Designing a helical minibinder against PurQ

The surface covered by this binder is a patch where strand, loop and helix meet, with exposed leucine, phenylalanine and isoleucine side chains alongside arginines. It belongs to PurQ, a subunit of phosphoribosylformylglycinamidine synthase from Methanocaldococcus jannaschii.

The target sequence is: MKIAVTKFLGTNCDLDVCHAVKLAGGEPELVFFTQENLDSYKGAVIPGGFSYGDYLRAGAISARTPIIKGLKKMVEEGKPVLGICNGAQIGLEAGFSKGTLTNNLNAKFICKWVYIRVENNKTPFTQYYKKGEVLKIPIAHAEGRFYADDETLDYMYKNNMIVFKYCDETGEVTEEANPNGSIDNIAGVCNENQNCVLLMPHPERASEKILGSDDGLKMFKGMIDYAKRI

The 75-residue starting binder is: MSEEVKKLTKEAVKEEKEEGKNLGVSEKKYVEMVIEKTLMKLSNELSQEEMFEVLEVLVEMYKKGKVDAVFEILN

Predicted complex (target, then binder):
Amino acid sequence: MKIAVTKFLGTNCDLDVCHAVKLAGGEPELVFFTQENLDSYKGAVIPGGFSYGDYLRAGAISARTPIIKGLKKMVEEGKPVLGICNGAQIGLEAGFSKGTLTNNLNAKFICKWVYIRVENNKTPFTQYYKKGEVLKIPIAHAEGRFYADDETLDYMYKNNMIVFKYCDETGEVTEEANPNGSIDNIAGVCNENQNCVLLMPHPERASEKILGSDDGLKMFKGMIDYAKRI
Amino acid sequence: MSEEVKKLTKEAVKEEKEEGKNLGVSEKKYVEMVIEKTLMKLSNELSQEEMFEVLEVLVEMYKKGKVDAVFEILN
Repeated sequence: MKIAVTKFLGTNCDLDVCHAVKLAGGEPELVFFTQENLDSYKGAVIPGGFSYGDYLRAGAISARTPIIKGLKKMVEEGKPVLGICNGAQIGLEAGFSKGTLTNNLNAKFICKWVYIRVENNKTPFTQYYKKGEVLKIPIAHAEGRFYADDETLDYMYKNNMIVFKYCDETGEVTEEANPNGSIDNIAGVCNENQNCVLLMPHPERASEKILGSDDGLKMFKGMIDYAKRI
Repeated sequence: MSEEVKKLTKEAVKEEKEEGKNLGVSEKKYVEMVIEKTLMKLSNELSQEEMFEVLEVLVEMYKKGKVDAVFEILN
């Protein structure tokens, strides 16, 4: 079960993703962004990273690389694709879902544990969670503020494209639980067909209890089991 | 691509080529490292449109599998 773990400009969480994919029973393979053809893979993960300089430009440049053609084909074919943090930014730039990411409300880098609530458990990555389940997952970003205008948000809600929201440890969606100013506390989204999920928290850093939480492991297990059925 | 962008690209590749030799990695991984570091170096010096042009050249270098191919491509 080969899973492409993509390496874009500034990717640095790729080994953590490879580890989580292995724990879930998959075969991770690092794929550099100059490779266009991904036909041999049953799914993909776009890891997060940290590029020095302009993060928004890095996302725009990454979205123009050859591997994006392969990722677009995977998404169109219904294969599972996961974008994490900076990888979610790349996925949004590539058009895999709707909305944008911008500077955190306080314009600062944030690194901490947060809680997210499962709003949609019909995706490959969320099928093993209960709707409303609260996950403890870390964040590490400066450009994690999700934004979409009202018309786009209405569309996304009607099509079940909101996957995760920031919440407190009891599952209450409050302003205080929102670490970065994301509209509606949105922490993760998907495409209309539900097979591509883009989220800001790092499930690969919550894959084992020794890391502080294993709540992220089921995202990778769901991915692998879904990929076996298609 | 302007002559200035060509010059800056060649210079950046030469610098990253020199830094990357003796790393003991495969030729493919070496080419990938040169591409990544060249793009990172130029991102602060070039416009977004110029960066897209550089990316296209570096993808061609990758297809040829040798860092030195960039100097022929930019002729």

All structures here are computer models, and every effect on binding is predicted from them, not measured.

At the start, the binder's second helix lays Glu32, Ile35, Glu36, Leu39 and Met40 across the target's Leu9, Phe32 and Phe33. Binder Ser43 and the loop residue Leu46 form backbone hydrogen bonds to target Arg57. From the third helix, Met51, Phe52, Leu55, Val59 and Tyr62 cover the target's Ile61, Arg64, Thr65, Pro66 and Thr34. Each design mutates the parent sequence, meaning the best binder so far.

E36A/Q48Y is predicted to diminish binding. In the parent, binder Glu36 rests on target Phe32, while Gln48, in the third helix, only grazes target Arg57 and Ala60. The mutant cannot be placed reliably, so either the shorter side chain or the added ring could be responsible.

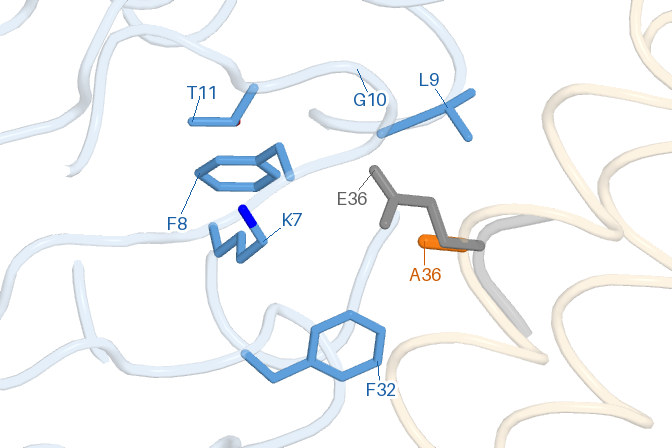
E36A near target Leu9 and Phe32, with the old side chain gray, the new one orange and target residues blue. Here and below, any dashes link polar atoms that lie close in one sampled model; the description keeps to bonds found in a majority of the models.

E32M/Q48W ranks far lower than the starting sequence. Methionine removes the charge from a binder position lying against target Phe32, and tryptophan adds bulk near target Arg57 and Ala60. Again no trustworthy arrangement emerges, and the parent is kept.

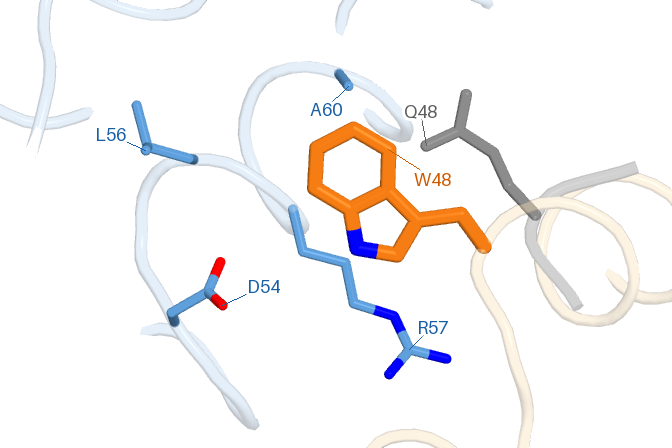
Q48W with target Asp54, Leu56, Arg57 and Ala60.

With S43I/Y62H, the modelled interaction gets stronger. Binder Ile43 keeps serine's backbone hydrogen bond to target Arg57 and adds packing against that arginine and Ala58. Binder His62 lies against target Thr34 as tyrosine did, but also hydrogen bonds to it. Either gain could outweigh the loss of packing between binder Glu36 and target Phe32. Both mutations enter the parent sequence.

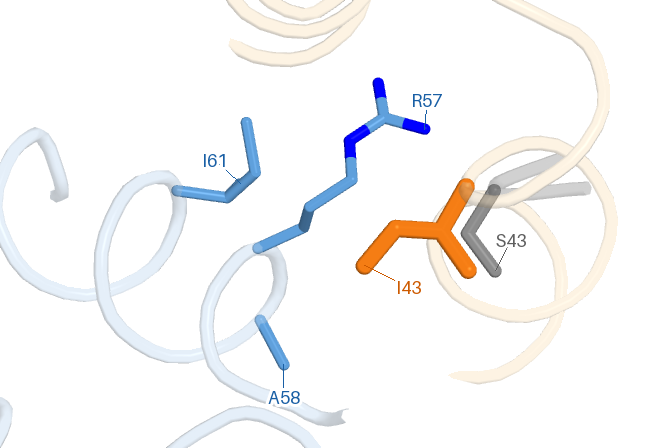
S43I beside target Arg57, Ala58 and Ile61.

K14E/E19D/Q48D leaves predicted binding about the same. Binder positions 14 and 19, in the first helix, have no lasting contact with PurQ before or after. Asp48 gains a salt bridge to target Arg57, but binder Met51 leaves target Ile61, and binder Lys29 approaches the like-charged target Lys7. These effects may cancel, and the mutations are dropped.

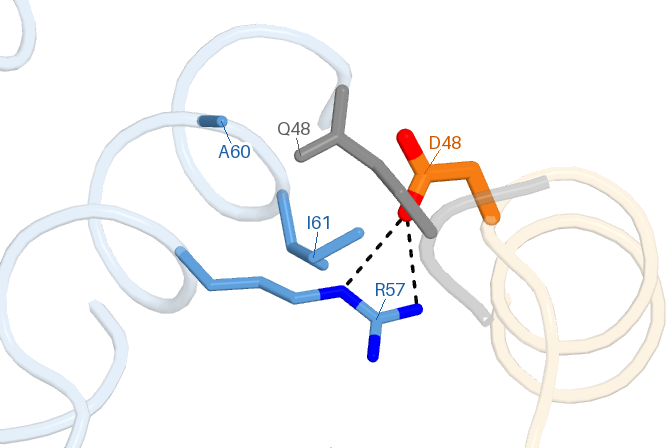
Q48D with target Arg57, Ala60 and Ile61.

E15K/I43E/E45K is expected to hurt binding. Neither lysine engages the target steadily. Binder Glu43 touches target Arg57 and Ile61 and hydrogen bonds to the backbone of Ala58, yet the backbone bonds from binder positions 43 and 46 to Arg57 disappear. Binder Met51 and Phe52 also lose target Ile61. New polar contacts, including a salt bridge from binder Glu49 to target Arg64, apparently fail to compensate.

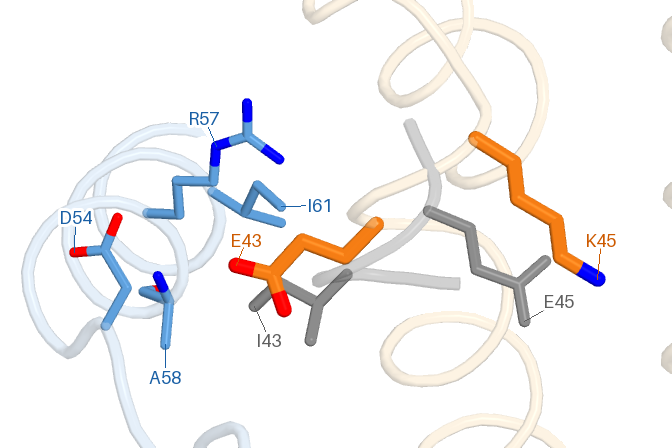
I43E and E45K with target Asp54, Arg57, Ala58 and Ile61.

I43E/Q48R/H62Y is predicted to destabilize the complex severely. It undoes both accepted mutations and introduces a positive charge at a binder position near target Arg57. Lost packing, a lost hydrogen bond and repulsion are all plausible, but there is no dependable structure to distinguish them.

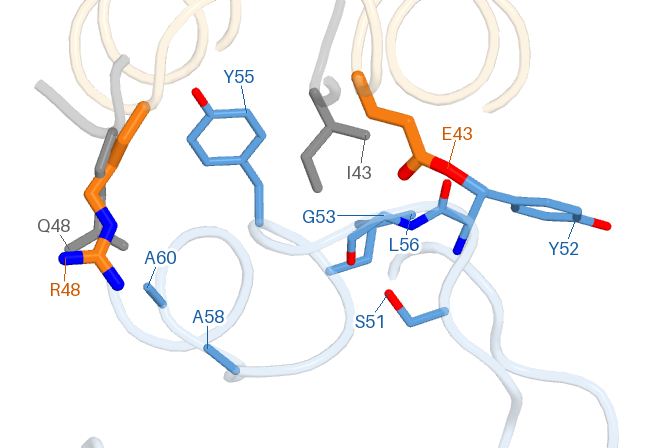
I43E and Q48R with target Tyr52, Tyr55, Leu56 and Ala58.

V5A/E16M/Q48M is predicted to boost binding. The first-helix positions 5 and 16 remain without stable target contacts. Where glutamine only brushed the surface, binder Met48 settles against target Arg57 and Ile61, and binder Ile43 now reaches Ile61 too. A flexible nonpolar chain suits both isoleucine and the hydrocarbon stem of arginine, making Met48 the likeliest contributor, although it is not tested alone. All three mutations are carried forward.

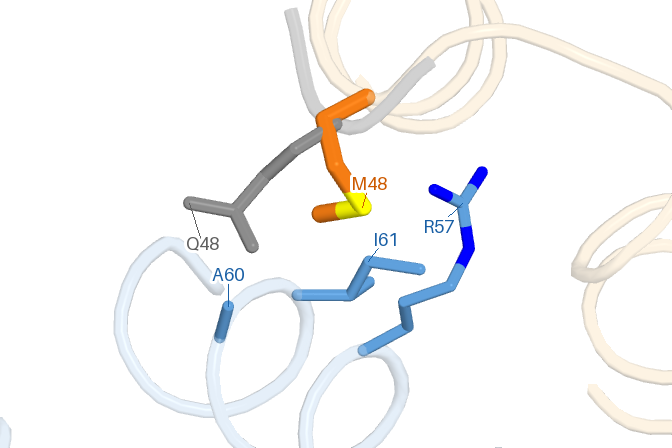
Q48M beside target Arg57, Ala60 and Ile61.

After E32I/E36W/V59W, the modelled interaction gets much weaker. In the parent, binder Glu32 meets target Phe32, Glu36 skims the target loop around Leu9, and Val59 sits on target Pro66. The tryptophans may not fit, or the glutamates may be needed; the mutant's placement is too uncertain to tell.

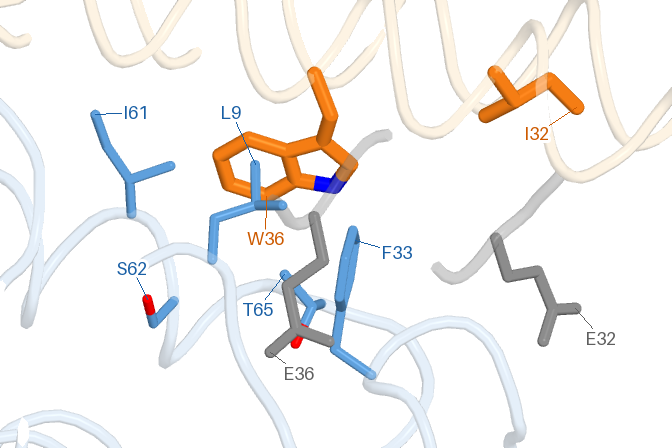
E36W and E32I with target Leu9, Phe33, Ile61 and Thr65.

E32R/L39W/M51R ranks far below the parent. It reverses the binder's charge beside target Phe32, enlarges the leucine that fits against target Leu9 and Phe33, and puts a charge where methionine covered target Ile61. Any of these could disrupt a largely nonpolar contact, and no convincing bound arrangement is found.

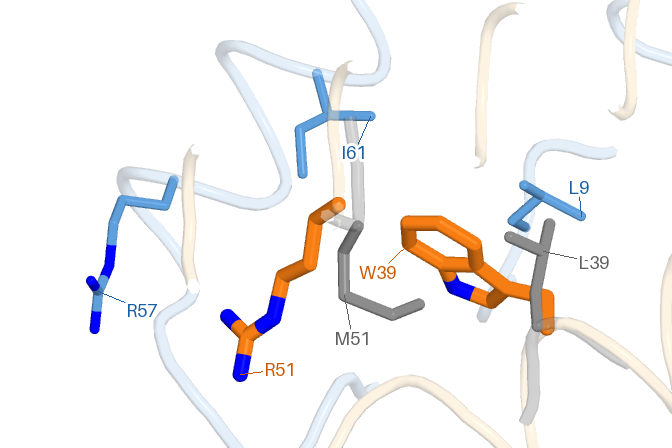
L39W and M51R with target Leu9, Arg57 and Ile61.

G20A/D68E is predicted to diminish binding sharply. Neither binder position, in the first and fourth helices respectively, touches the target consistently before or after. Elsewhere, binder Met40 gains target Phe50 while Ile43 loses target Ile61. These small shifts do not explain so large a drop.

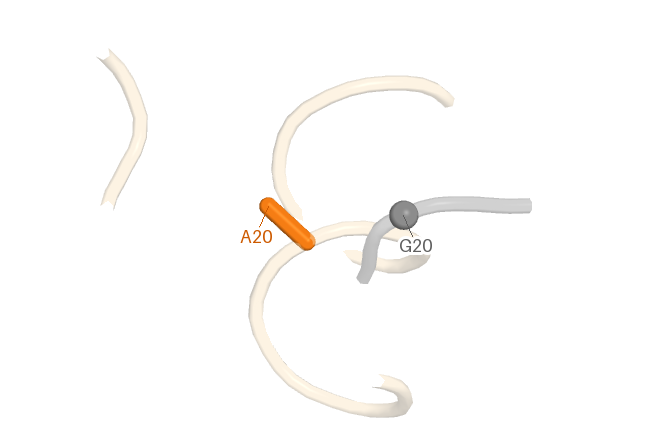
G20A, with no target residue near enough to be drawn.

For I43W/M48Q, the prediction is a less stable complex. Binder Trp43 retains isoleucine's contacts and extends to target Leu9, Phe50 and Asp54. However, binder Met40 loses target Leu9, and Gln48 gives up methionine's packing on target Arg57 and Ile61. A wider reach at one position need not improve the whole interface, though the two mutations cannot be judged separately.

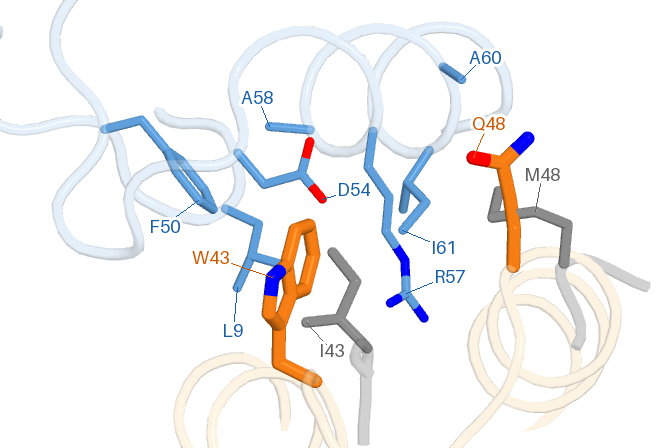
I43W and M48Q with target Leu9, Phe50, Asp54, Arg57 and Ile61.

S47P ranks about level with the parent and is not kept. This binder loop position makes only glancing contact with target Arg57 as either residue. Target Ile61 loses binder Ile43 but gains Leu39. The loop seems to tolerate proline's restricted backbone without profiting from it.

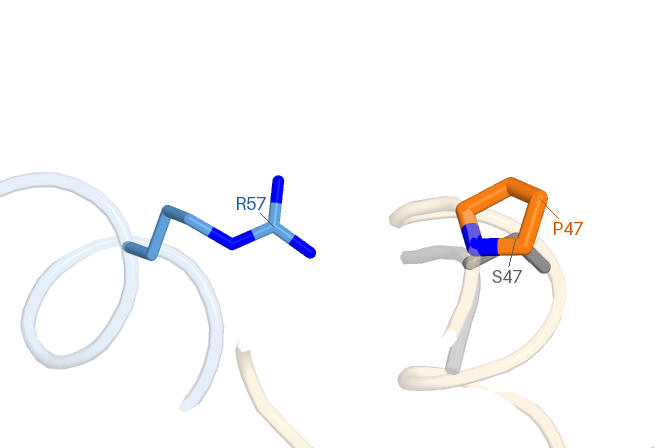
S47P beside target Arg57.

L39I/N44R/M48Y weakens the modelled interaction. Binder Ile39 still covers target Leu9 and Phe33, Arg44 turns a faint contact with target Asp54 into a salt bridge, and Tyr48 adds target Ala60 to methionine's partners. Binder Leu55 loses target Arg64, but most of the changes look favorable, so the contacts offer no clear explanation.

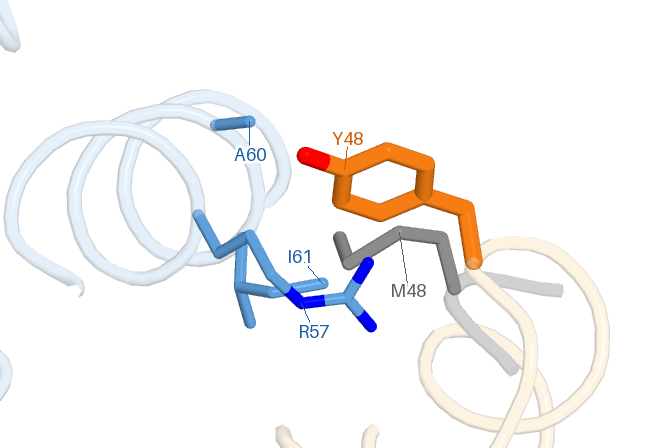
M48Y with target Arg57, Ala60 and Ile61.

N44Q/M48E is expected neither to help nor to hurt. Binder Gln44 packs against and hydrogen bonds to target Tyr55, whereas asparagine hardly reached the target. Glu48 surrenders methionine's packing on target Arg57 and Ile61. The gain may offset the loss, and the parent stands.

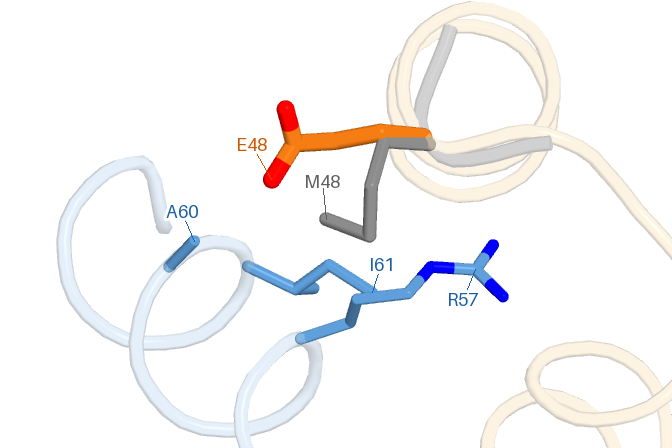
M48E with target Arg57, Ala60 and Ile61.

E32M/I43N is predicted to destabilize the complex greatly. The binder loses its glutamate beside target Phe32, and a polar amide replaces the isoleucine lying on target Arg57, Ala58 and Ile61. Both could matter, but the new contacts cannot be modelled with confidence.

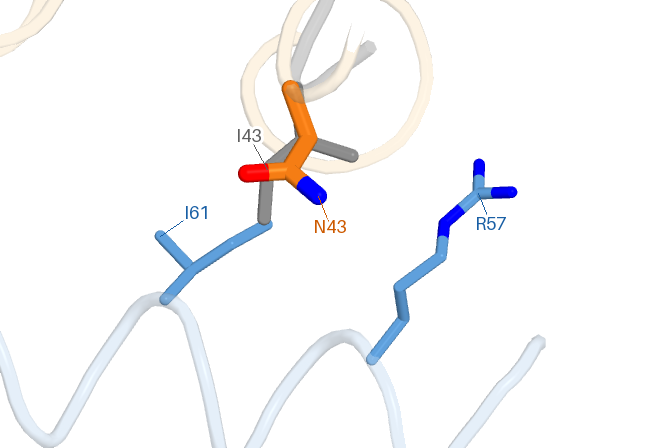
I43N with target Arg57 and Ile61.

G20A alone makes no appreciable difference to the ranking and is set aside. Like glycine, binder Ala20 has no steady partner on the target. The large drop with G20A/D68E therefore seems to come from D68E or from the combination, perhaps through an effect on the binder's own fold.

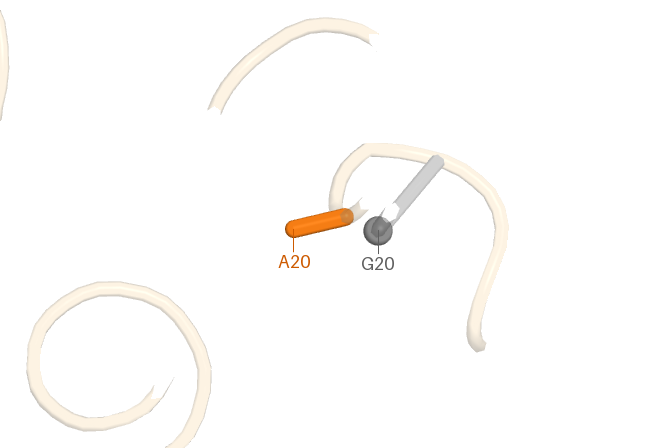
G20A in the binder, with no target residue within drawing range.

F52I is predicted to stabilize the complex. In the third helix, binder Phe52 touched target Ile61 and Arg64, and the smaller Ile52 keeps only Arg64. Binder Leu55 loses that arginine, while Met48 gains target Ala60 and His62 gains target Phe32. Removing the ring may let the helix seat better along its length. This design becomes the parent sequence.

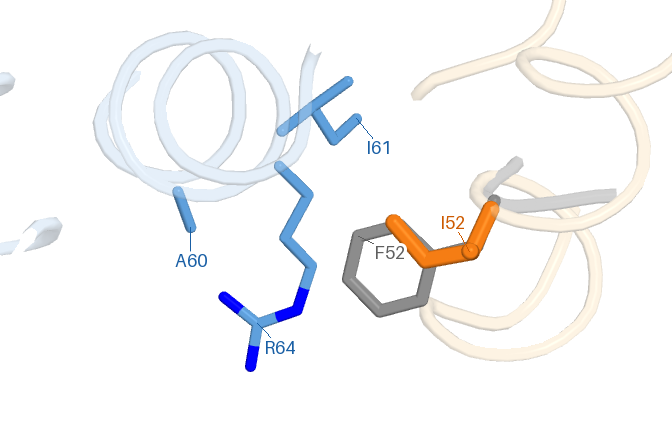
F52I beside target Ala60, Ile61 and Arg64.

With E32L, the design ranks far lower. Leucine might seem a natural partner for target Phe32, against which the binder's glutamate rests, yet the mutant has no reliable position on PurQ. This mutation isolates the importance of Glu32, and it agrees with the designs containing methionine, isoleucine or arginine there. The negative charge may help orient the binder, although the packing contact alone does not show why.

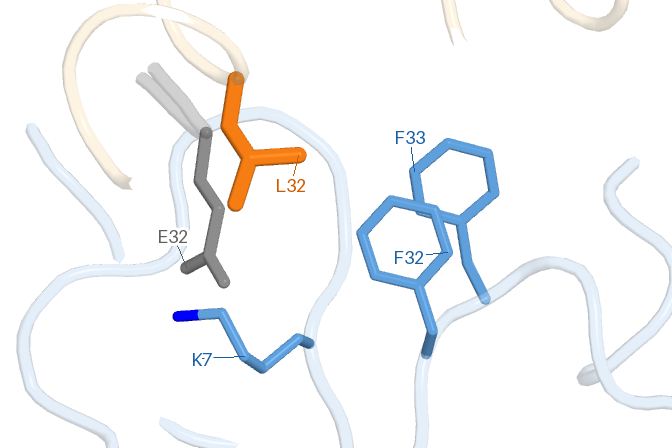
E32L with target Lys7, Phe32 and Phe33.

The best design overall carries V5A/E16M/S43I/Q48M/F52I/Y62H. It ranks far higher than the start, and its interface is predicted with moderate confidence.

Its sequence is: MSEEAKKLTKEAVKEMKEEGKNLGVSEKKYVEMVIEKTLMKLINELSMEEMIEVLEVLVEMHKKGKVDAVFEILN

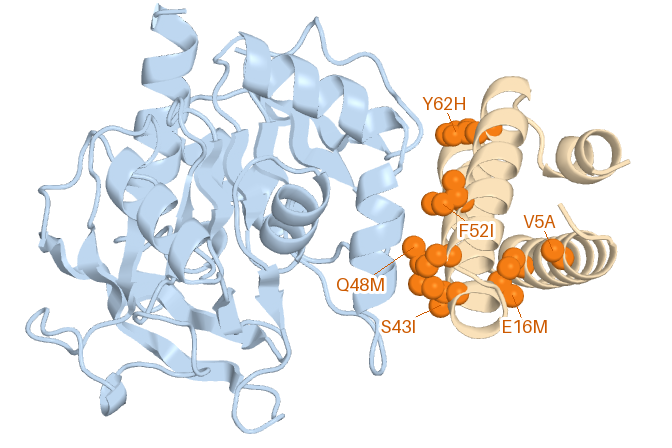
The whole final complex, with the target pale blue, the binder pale orange and the side chains that differ from the start as orange spheres.

The predictions favor a binder that covers PurQ with medium-sized nonpolar side chains. Binder Ile35, Leu39 and Met40 cover the target's Leu9, Phe32 and Phe33, accompanied by Glu32, the clearest residue to preserve, and Glu36, which now hydrogen bonds to the backbone of target Gly10. Binder Ile43, Met48 and Met51 gather around target Ile61, while positions 43 and 46 hold target Arg57 through backbone hydrogen bonds. Isoleucine is preferred to phenylalanine at binder position 52, against target Arg64. Binder Leu55 and Val59 extend the packing to target Thr65 and Pro66, and His62 offers target Thr34 both a ring and a hydrogen bond.

The models argue against replacing binder Glu32. Less certainly, because these mutations come in groups, they also disfavor glutamate or asparagine at position 43, large aromatic residues at 36, 39, 43, 48 or 59, and D68E. Added salt bridges are no shortcut: none of the designs that gains one ranks above its parent.